Engineer: The target is bacterial large ribosomal subunit protein uL23: MISSYDIVRTLLRTEKGTHIEPERKYLFQVSKAANKVQIKKAVEEIYSVKVQDVNTGILPGKQKRVRQEYGYTPDWKKAIVTLKEGFKIDVT

The starting minibinder is: SSEEAKRLRRRLLRRMMDAQFRVIQSDLSERRQERLIRQLRDDFRLLEQAMEAAAAAGGFDPDAAEAGFNDLIRAFLRRFRRQLRLEAEAAQQ

Folding the sequences together gives this model.
């Protein structure tokens, strides 16, 4: 069994000036192996919210190559999580 | 009760994730961040197992569970401060 904190590494704040929060959208860093169902369940458990949709893939922003660290690659990816109406996540 | 244990675990999980977020936002290298986060997760997993076992035995004590979490966080903060010092010293050299 994989725990929710194995799926979600962190909530990222507003990325590069996007207005994700006003549209109930939040940017997360998640396990590269995680699928949308796992991400939804993990976010709902950690933040006590209901998730409407999860979108993974290439996200807005600049990419960086990690060629200086020989043989090392990141194990994380980004996901945009849309919450159901009436839910928000407060970062403190 | 079992429901009380579930609510407390969820609250402590959120606090653990908040602590993890602070590590990620720090100036530590990725290697130091992942080491701290892995240790924090491992400690939390042990606390979860202890809370579950106590609840199953009918002896769940929320004050003891919270004290265990406070010990876990105190140990984590000591490690975090140490890593911040080491990172700062490396940057001066």
């Amino acid at each position: 069994m994989i725990s929710s904190y194995d799926i979600v590494r962190t909530l990222l704040r507003t990325e590069k000036g996007t207005h994700i929060e006003p549209e109930r959208k939040y940017l997360f860093q998640v396990s590269k192996a995680a699928n949308k169902v796992q991400i939804k369940k993990a976010v709902e458990e950690i933040y006590s919210v209901k998730v409407q949709d999860v979108n993974t893939g290439i996200l807005p922003g600049k990419q960086k190559r990690v060629r200086q660290e020989y043989g090392y690659t990141p194990d994380w990816k980004k996901a945009i999580v849309t919450l159901k109406e009436g839910f928000k996540i407060d970062v403190t | 009760s079992s429901e009380e244990a579930k609510r407390l675990r969820r609250r402590l999980l959120r606090r653990m994730m908040d602590a993890q977020f602070r590590v990620i936002q720090s100036d530590l290298s990725e290697r130091r961040q992942e080491r701290l986060i892995r240790q924090l997760r491992d400690d939390f997993r042990l606390l979860e197992q202890a809370m579950e076992a106590a609840a199953a035995a009918g002896g769940f004590d929320p004050d003891a569970a919270e004290a265990g979490f406070n010990d876990l966080i105190r140990a984590f903060l000591r490690r975090f401060r140490r890593q911040l010092r080491l990172e700062a010293e490396a940057a001066q050299q």

Analyst: All structures and binding outcomes here are computed, and none has been checked by experiment.

Engineer: The first mutant is Phe21Arg/Phe44Leu. Binder Phe21 rests against target Val91, and Phe44 against target Tyr5. What happens?

Analyst: Predicted binding is much weaker, with no reliable placement of the binder. Losing two aromatic contacts probably hurts, but their shares can't be separated.

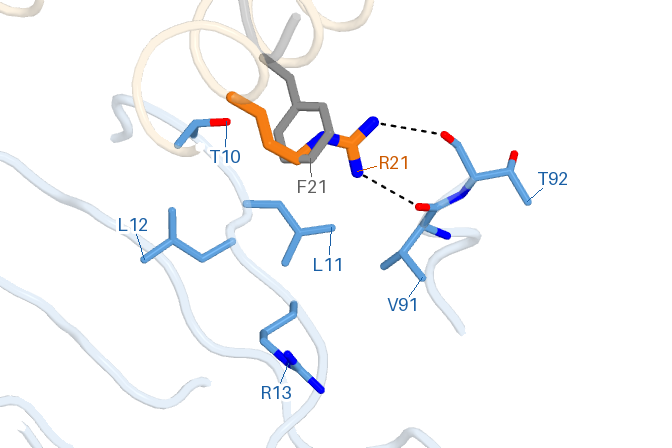
Phe21Arg near target Leu12 and Val91, with the old side chain gray, the new one orange and target residues blue. Throughout, dashed lines are the polar contacts of just the one model drawn; the discussion ignores those that don't recur across predictions.

Engineer: And Met16Leu/Arg41Ser? Both original residues touch target Tyr5, and Arg41 also hydrogen-bonds to its backbone.

Analyst: The pair is predicted to weaken binding greatly, leaving the docking uncertain. Serine may be too short to replace arginine, though Leu16 could also be responsible.

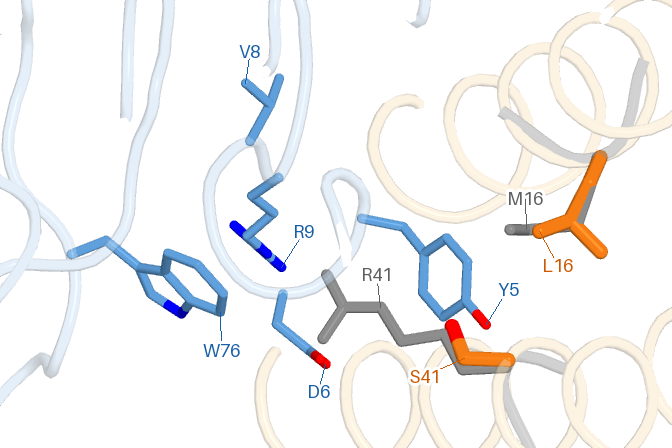
Met16Leu/Arg41Ser laid onto the earlier pose, near target Tyr5 and Arg9.

Engineer: What about Glu52Arg, where the helix 2 glutamate has no lasting target contact?

Analyst: Predicted binding is essentially unchanged. The arginine only grazes target Met1, so we keep the starting design.

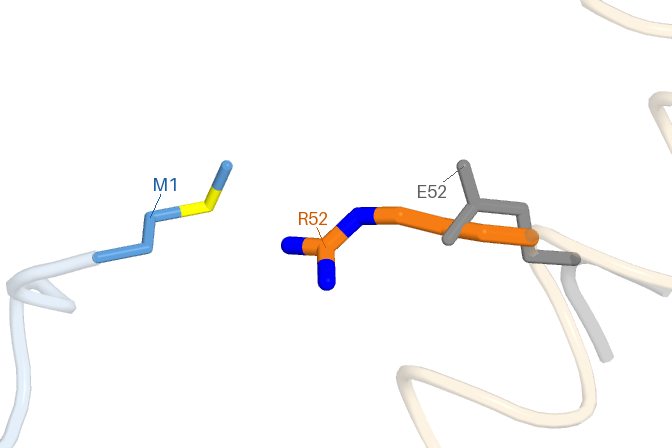
Glu52Arg beside target Met1.

Engineer: Binder Glu34 forms a salt bridge with target Arg9. How does Glu34Asp fare?

Analyst: There is little change in predicted binding. The shorter acid still makes the bridge, which likely explains the tie. Glu34 stays.

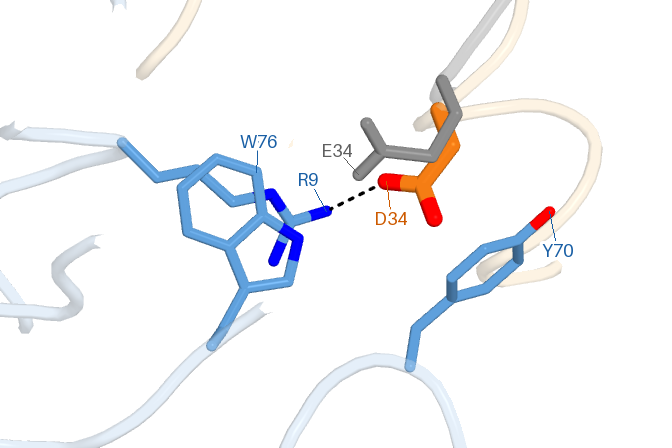
Glu34Asp near target Arg9, Tyr70 and Trp76.

Engineer: Phe44Ala replaces the ring lying against target Tyr5. What follows?

Analyst: Predicted binding is sharply reduced, and no dependable complex emerges. This isolates Phe44, suggesting that Tyr5 needs a broad nonpolar partner that a methyl group can't supply.

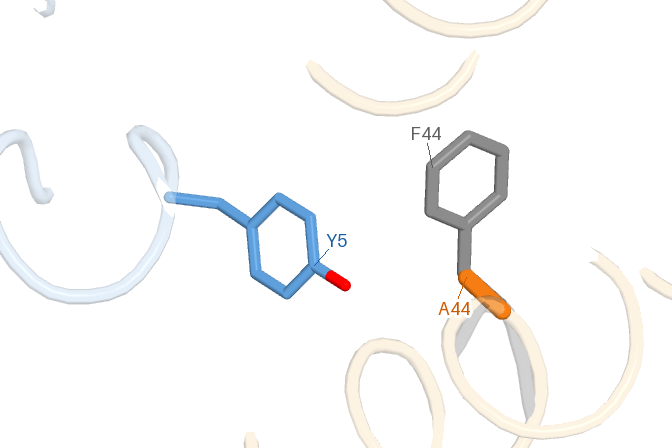
Phe44Ala laid onto the earlier pose, beside target Tyr5.

Engineer: What does Glu30Tyr do? That helix 2 glutamate makes no regular contact.

Analyst: It is predicted to strengthen binding. Tyr30 lies against target Thr73, Pro74 and Trp76 and hydrogen-bonds to Trp76. The added surface apparently outweighs a lost hydrogen bond from binder Arg14 to the target Asp90 backbone. This becomes the working design.

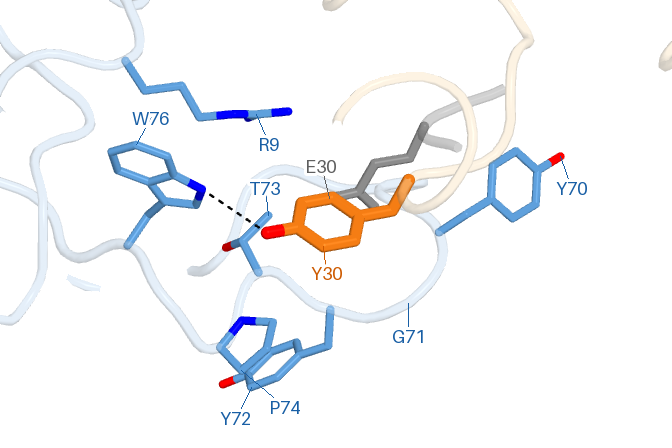
Glu30Tyr near target Thr73, Pro74 and Trp76.

Engineer: On that background, Glu34Gly replaces the acid paired with target Arg9. The result?

Analyst: Predicted binding is weaker. The salt bridge disappears, and glycine may also loosen the helix.

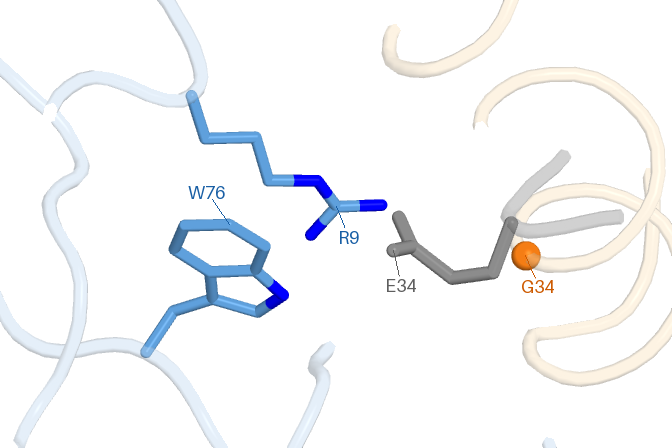
Glu34Gly near target Arg9 and Trp76.

Engineer: How about Tyr30Val, at the residue touching target Thr73, Pro74 and Trp76?

Analyst: That reduces predicted binding. Valine just brushes target Tyr72, and seems too small to cover the patch.

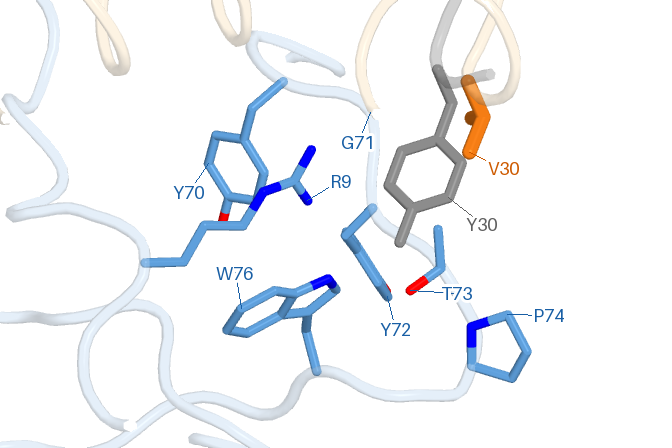
Tyr30Val near target Tyr72, Thr73, Pro74 and Trp76.

Engineer: And Tyr30Asp, replacing the same ring and its hydrogen bond to target Trp76?

Analyst: Predicted binding is far weaker, without a trustworthy docked structure. A short, charged group probably suits this ring-rich surface poorly. The working design keeps Tyr30.

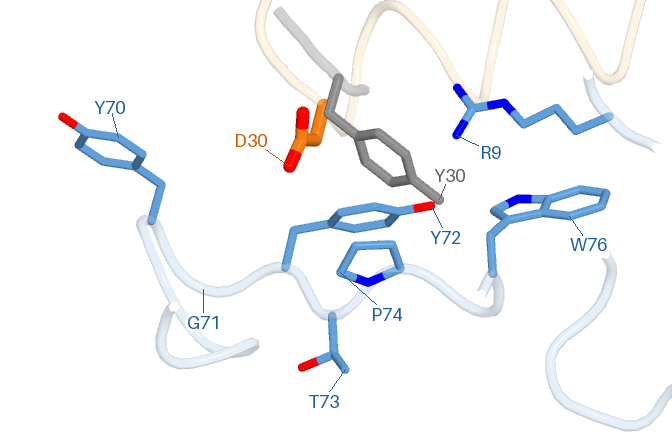
Tyr30Asp near target Thr73, Pro74 and Trp76.

Engineer: Binder Glu48 touches target Tyr5 and hydrogen-bonds to it. What comes of Glu48Asp?

Analyst: Predicted binding is improved, and Asp48 joins the working design. It keeps the hydrogen bond but loses the packing. Binder Tyr30 gains target Tyr72, while binder Glu34 nears the like-charged target Asp75. The shorter acid may let the helix sit better, but the contacts give no clear explanation.

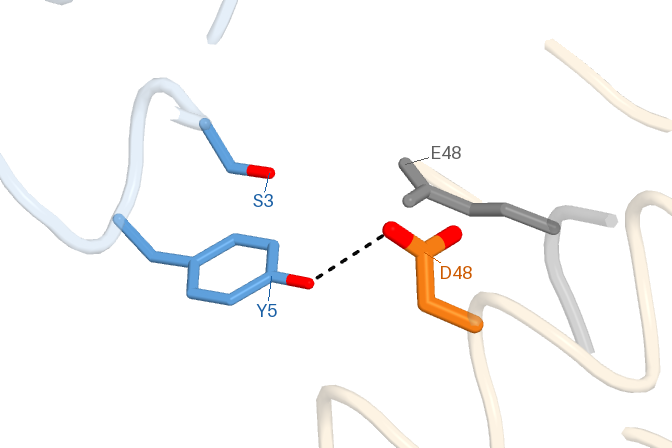
Glu48Asp beside target Ser3 and Tyr5.

Engineer: Now Met17Phe, in helix 1. The methionine touches target Tyr5, Val8, Arg9 and Ile46, and its backbone hydrogen-bonds to target Thr10.

Analyst: The substitution is predicted to weaken binding. Phenylalanine keeps Tyr5, Val8 and Ile46 but loses Arg9 and Thr10, and binder Arg10 and Arg14 lose hydrogen bonds too. A rigid ring may fit here less well than flexible methionine.

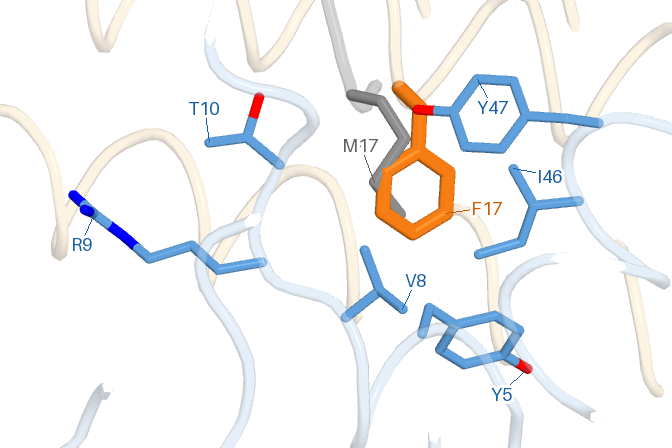
Met17Phe among target Tyr5, Val8, Thr10 and Ile46.

Engineer: What about Arg9Phe/Glu52Arg? Binder Arg9 forms a salt bridge with target Glu45, while Glu52 has no stable partner.

Analyst: Predicted binding is stronger, and both substitutions enter the working design. Phe9 settles against target Tyr5, Arg52 hydrogen-bonds to target Ser3, and Asp48 now also packs against Tyr5, though a few contacts elsewhere fade. Enclosing Tyr5 may be worth more than the salt bridge. Glu52Arg alone was neutral, which hints at Phe9, but that was on another background, so the credit stays with the pair.

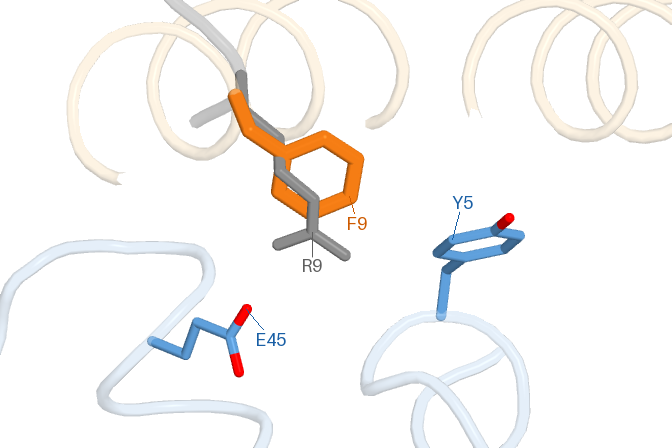
Arg9Phe near target Tyr5 and Glu45.

Engineer: In this working design, binder Glu34 has no persistent contact. What does Glu34Asp do here?

Analyst: This time predicted binding is reduced. Asp34 bridges to target Arg9 and hydrogen-bonds to target Tyr72, but sits near target Asp75, and binder Gln20 loses its bond to the target Arg9 backbone. Repulsion and that loss may outweigh the gains. A substitution's effect evidently depends on its background.

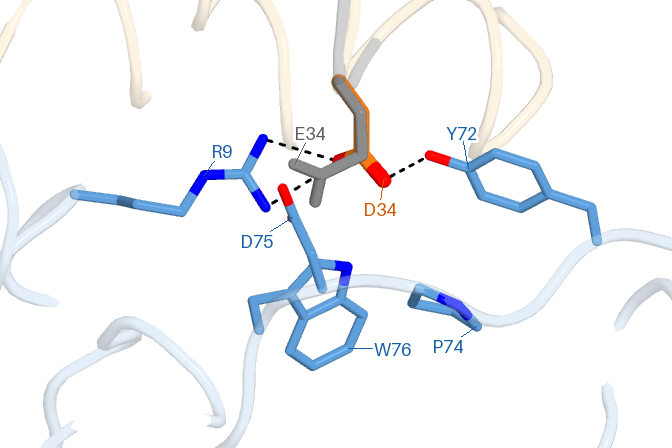
Glu34Asp near target Arg9, Tyr72 and Asp75, with the old binder laid onto the new pose.

Engineer: And Gln20Lys/Glu34Asp? Binder Gln20 hydrogen-bonds to target Thr10 and the Arg9 backbone, while Glu34 is unengaged.

Analyst: Together they are predicted to weaken binding. The binder shifts, Lys20 bonds to the backbone of target Tyr5 and Val8, and Asp34 finds no steady partner. Binder Phe9 and Leu13 leave Tyr5, which may be costly. Since Glu34Asp alone also lowers predicted binding, lysine's part is unclear.

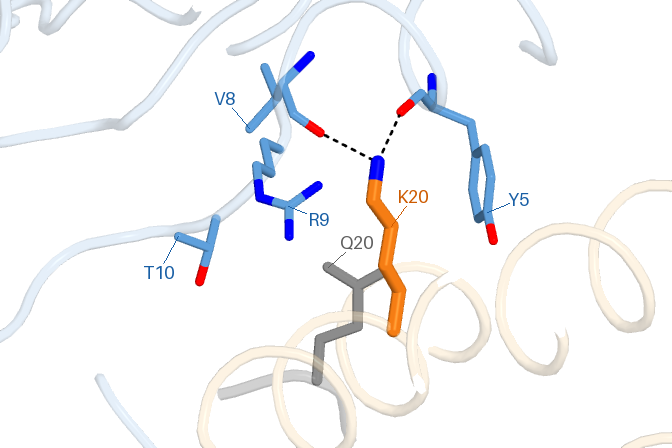
Gln20Lys near target Tyr5, Val8, Arg9 and Thr10.

Engineer: Binder Arg45 lies against target Tyr5 and forms a salt bridge with target Asp6. How does Arg45Gln do?

Analyst: Predicted binding drops steeply. Glutamine loses the bridge and hardly reaches Tyr5, and the binder repositions. Arginine's length and charge both seem useful here.

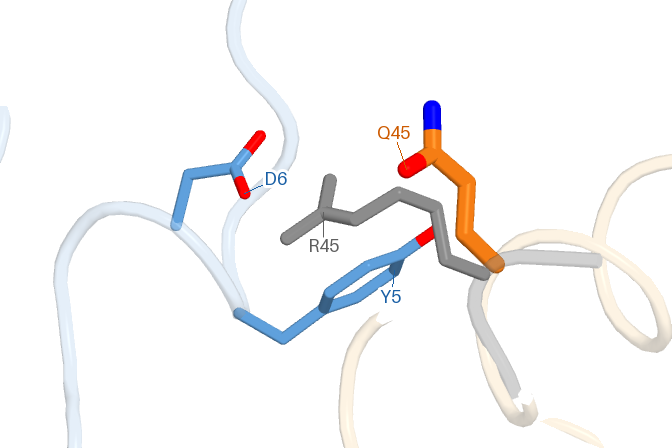
Arg45Gln beside target Tyr5 and Asp6.

Engineer: What of Gln25Glu/Glu34Asp, where neither original residue has a regular target contact?

Analyst: Predicted binding is much weaker. The binding position shifts, and Asp34 reaches target Arg9 and Tyr72 while pressing against Asp75. Glu25 stays out of contact. The loss exceeds that of Glu34Asp alone, so the extra acid may contribute, but its contacts don't show how.

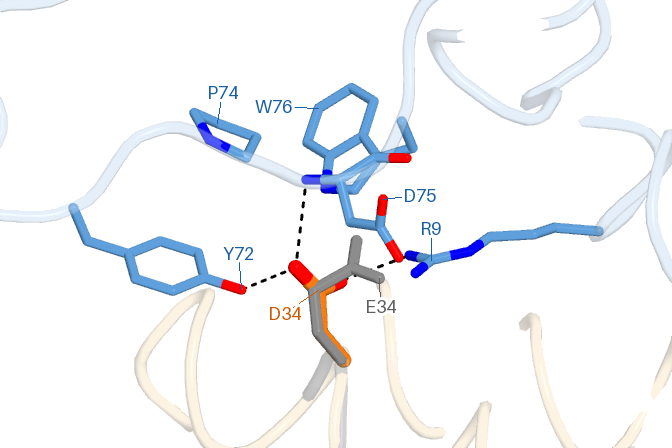
Glu34Asp near target Arg9, Tyr72 and Asp75, with the old binder laid onto the new pose.

Engineer: Take Arg10Leu/Gln20Lys. Binder Arg10 rests against target Glu45, and Gln20 bonds to target Arg9 and Thr10.

Analyst: That combination is predicted to weaken binding severely, and the binder's placement becomes uncertain. Leucine can't complement an acid, and lysine can't accept hydrogen bonds as glutamine does, so either could contribute.

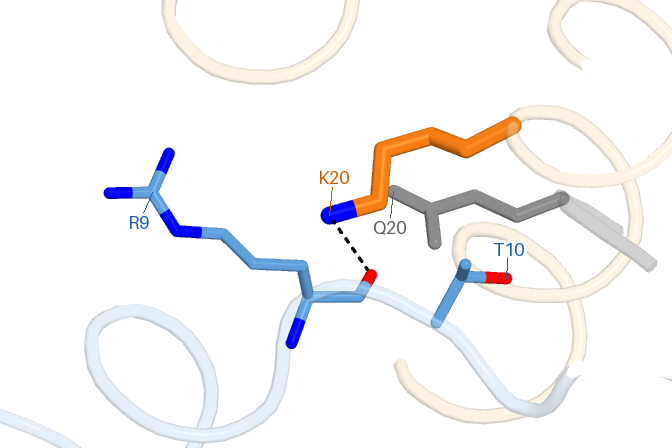
Gln20Lys near target Arg9 and Thr10.

Engineer: And Asp18Ala/Arg41Thr? Binder Asp18 touches target Val91. Arg41 hydrogen-bonds to the backbone of target Tyr5 and Arg9, lying against Arg9 despite their like charges.

Analyst: Predicted binding is reduced. Ala18 loses its contact, Thr41 only touches Tyr5, and binder Gln20 loses its backbone bond to target Arg9. Those missing hydrogen bonds are a plausible cause, consistent with the Arg41Ser mutant, though neither isolates position 41.

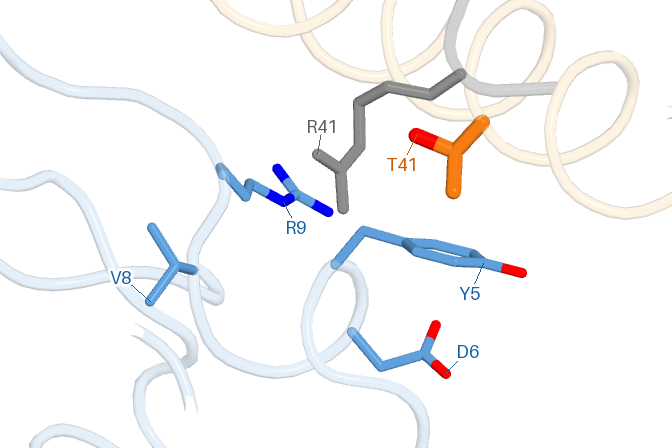
Arg41Thr near target Tyr5 and Arg9.

Engineer: Which design comes out best overall?

Analyst: The one carrying Arg9Phe/Glu30Tyr/Glu48Asp/Glu52Arg. Its predicted binding is far stronger than the starting design's, and its interface is modelled with confidence. Its sequence is: SSEEAKRLFRRLLRRMMDAQFRVIQSDLSYRRQERLIRQLRDDFRLLDQAMRAAAAAGGFDPDAAEAGFNDLIRAFLRRFRRQLRLEAEAAQQ

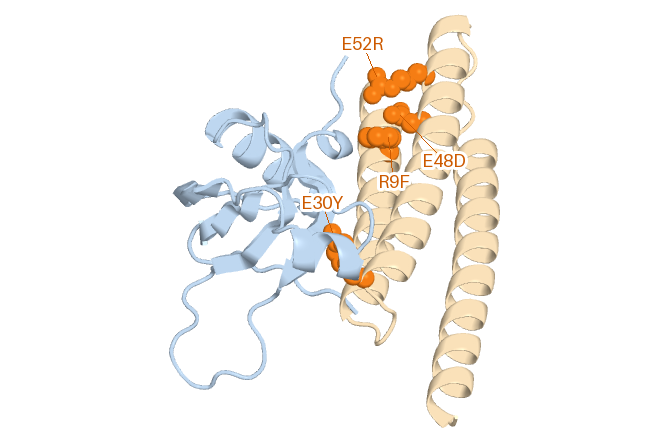
The whole final complex, with the target pale blue, the binder pale orange and side chains that differ from the start as orange spheres.

Engineer: So what does this target want from a binder?

Analyst: The predictions favor enclosing target Tyr5 with nonpolar side chains from both helices: binder Phe9, Leu13, Met17 and Phe44. Around it, they favor a short acid at 48 to hydrogen-bond to Tyr5 and arginine at 45 to pair with target Asp6. Binder Arg52 adds a bond to target Ser3.

They also favor an aromatic at 30, which in the final model lies against target Tyr70 and Thr73. Binder Phe21 covers target Leu11 through Thr14 and Val91, while Gln20 and Arg41 hydrogen-bond to the target backbone. Those three look worth keeping, although each was changed only in a pair.

The predictions argue against alanine at 44, a rigid ring at 17, a small or acidic residue at 30, and glutamine at 45. At 34 they favor keeping glutamate over glycine or, in the final background, aspartate, whose extra contacts come with closeness to target Asp75.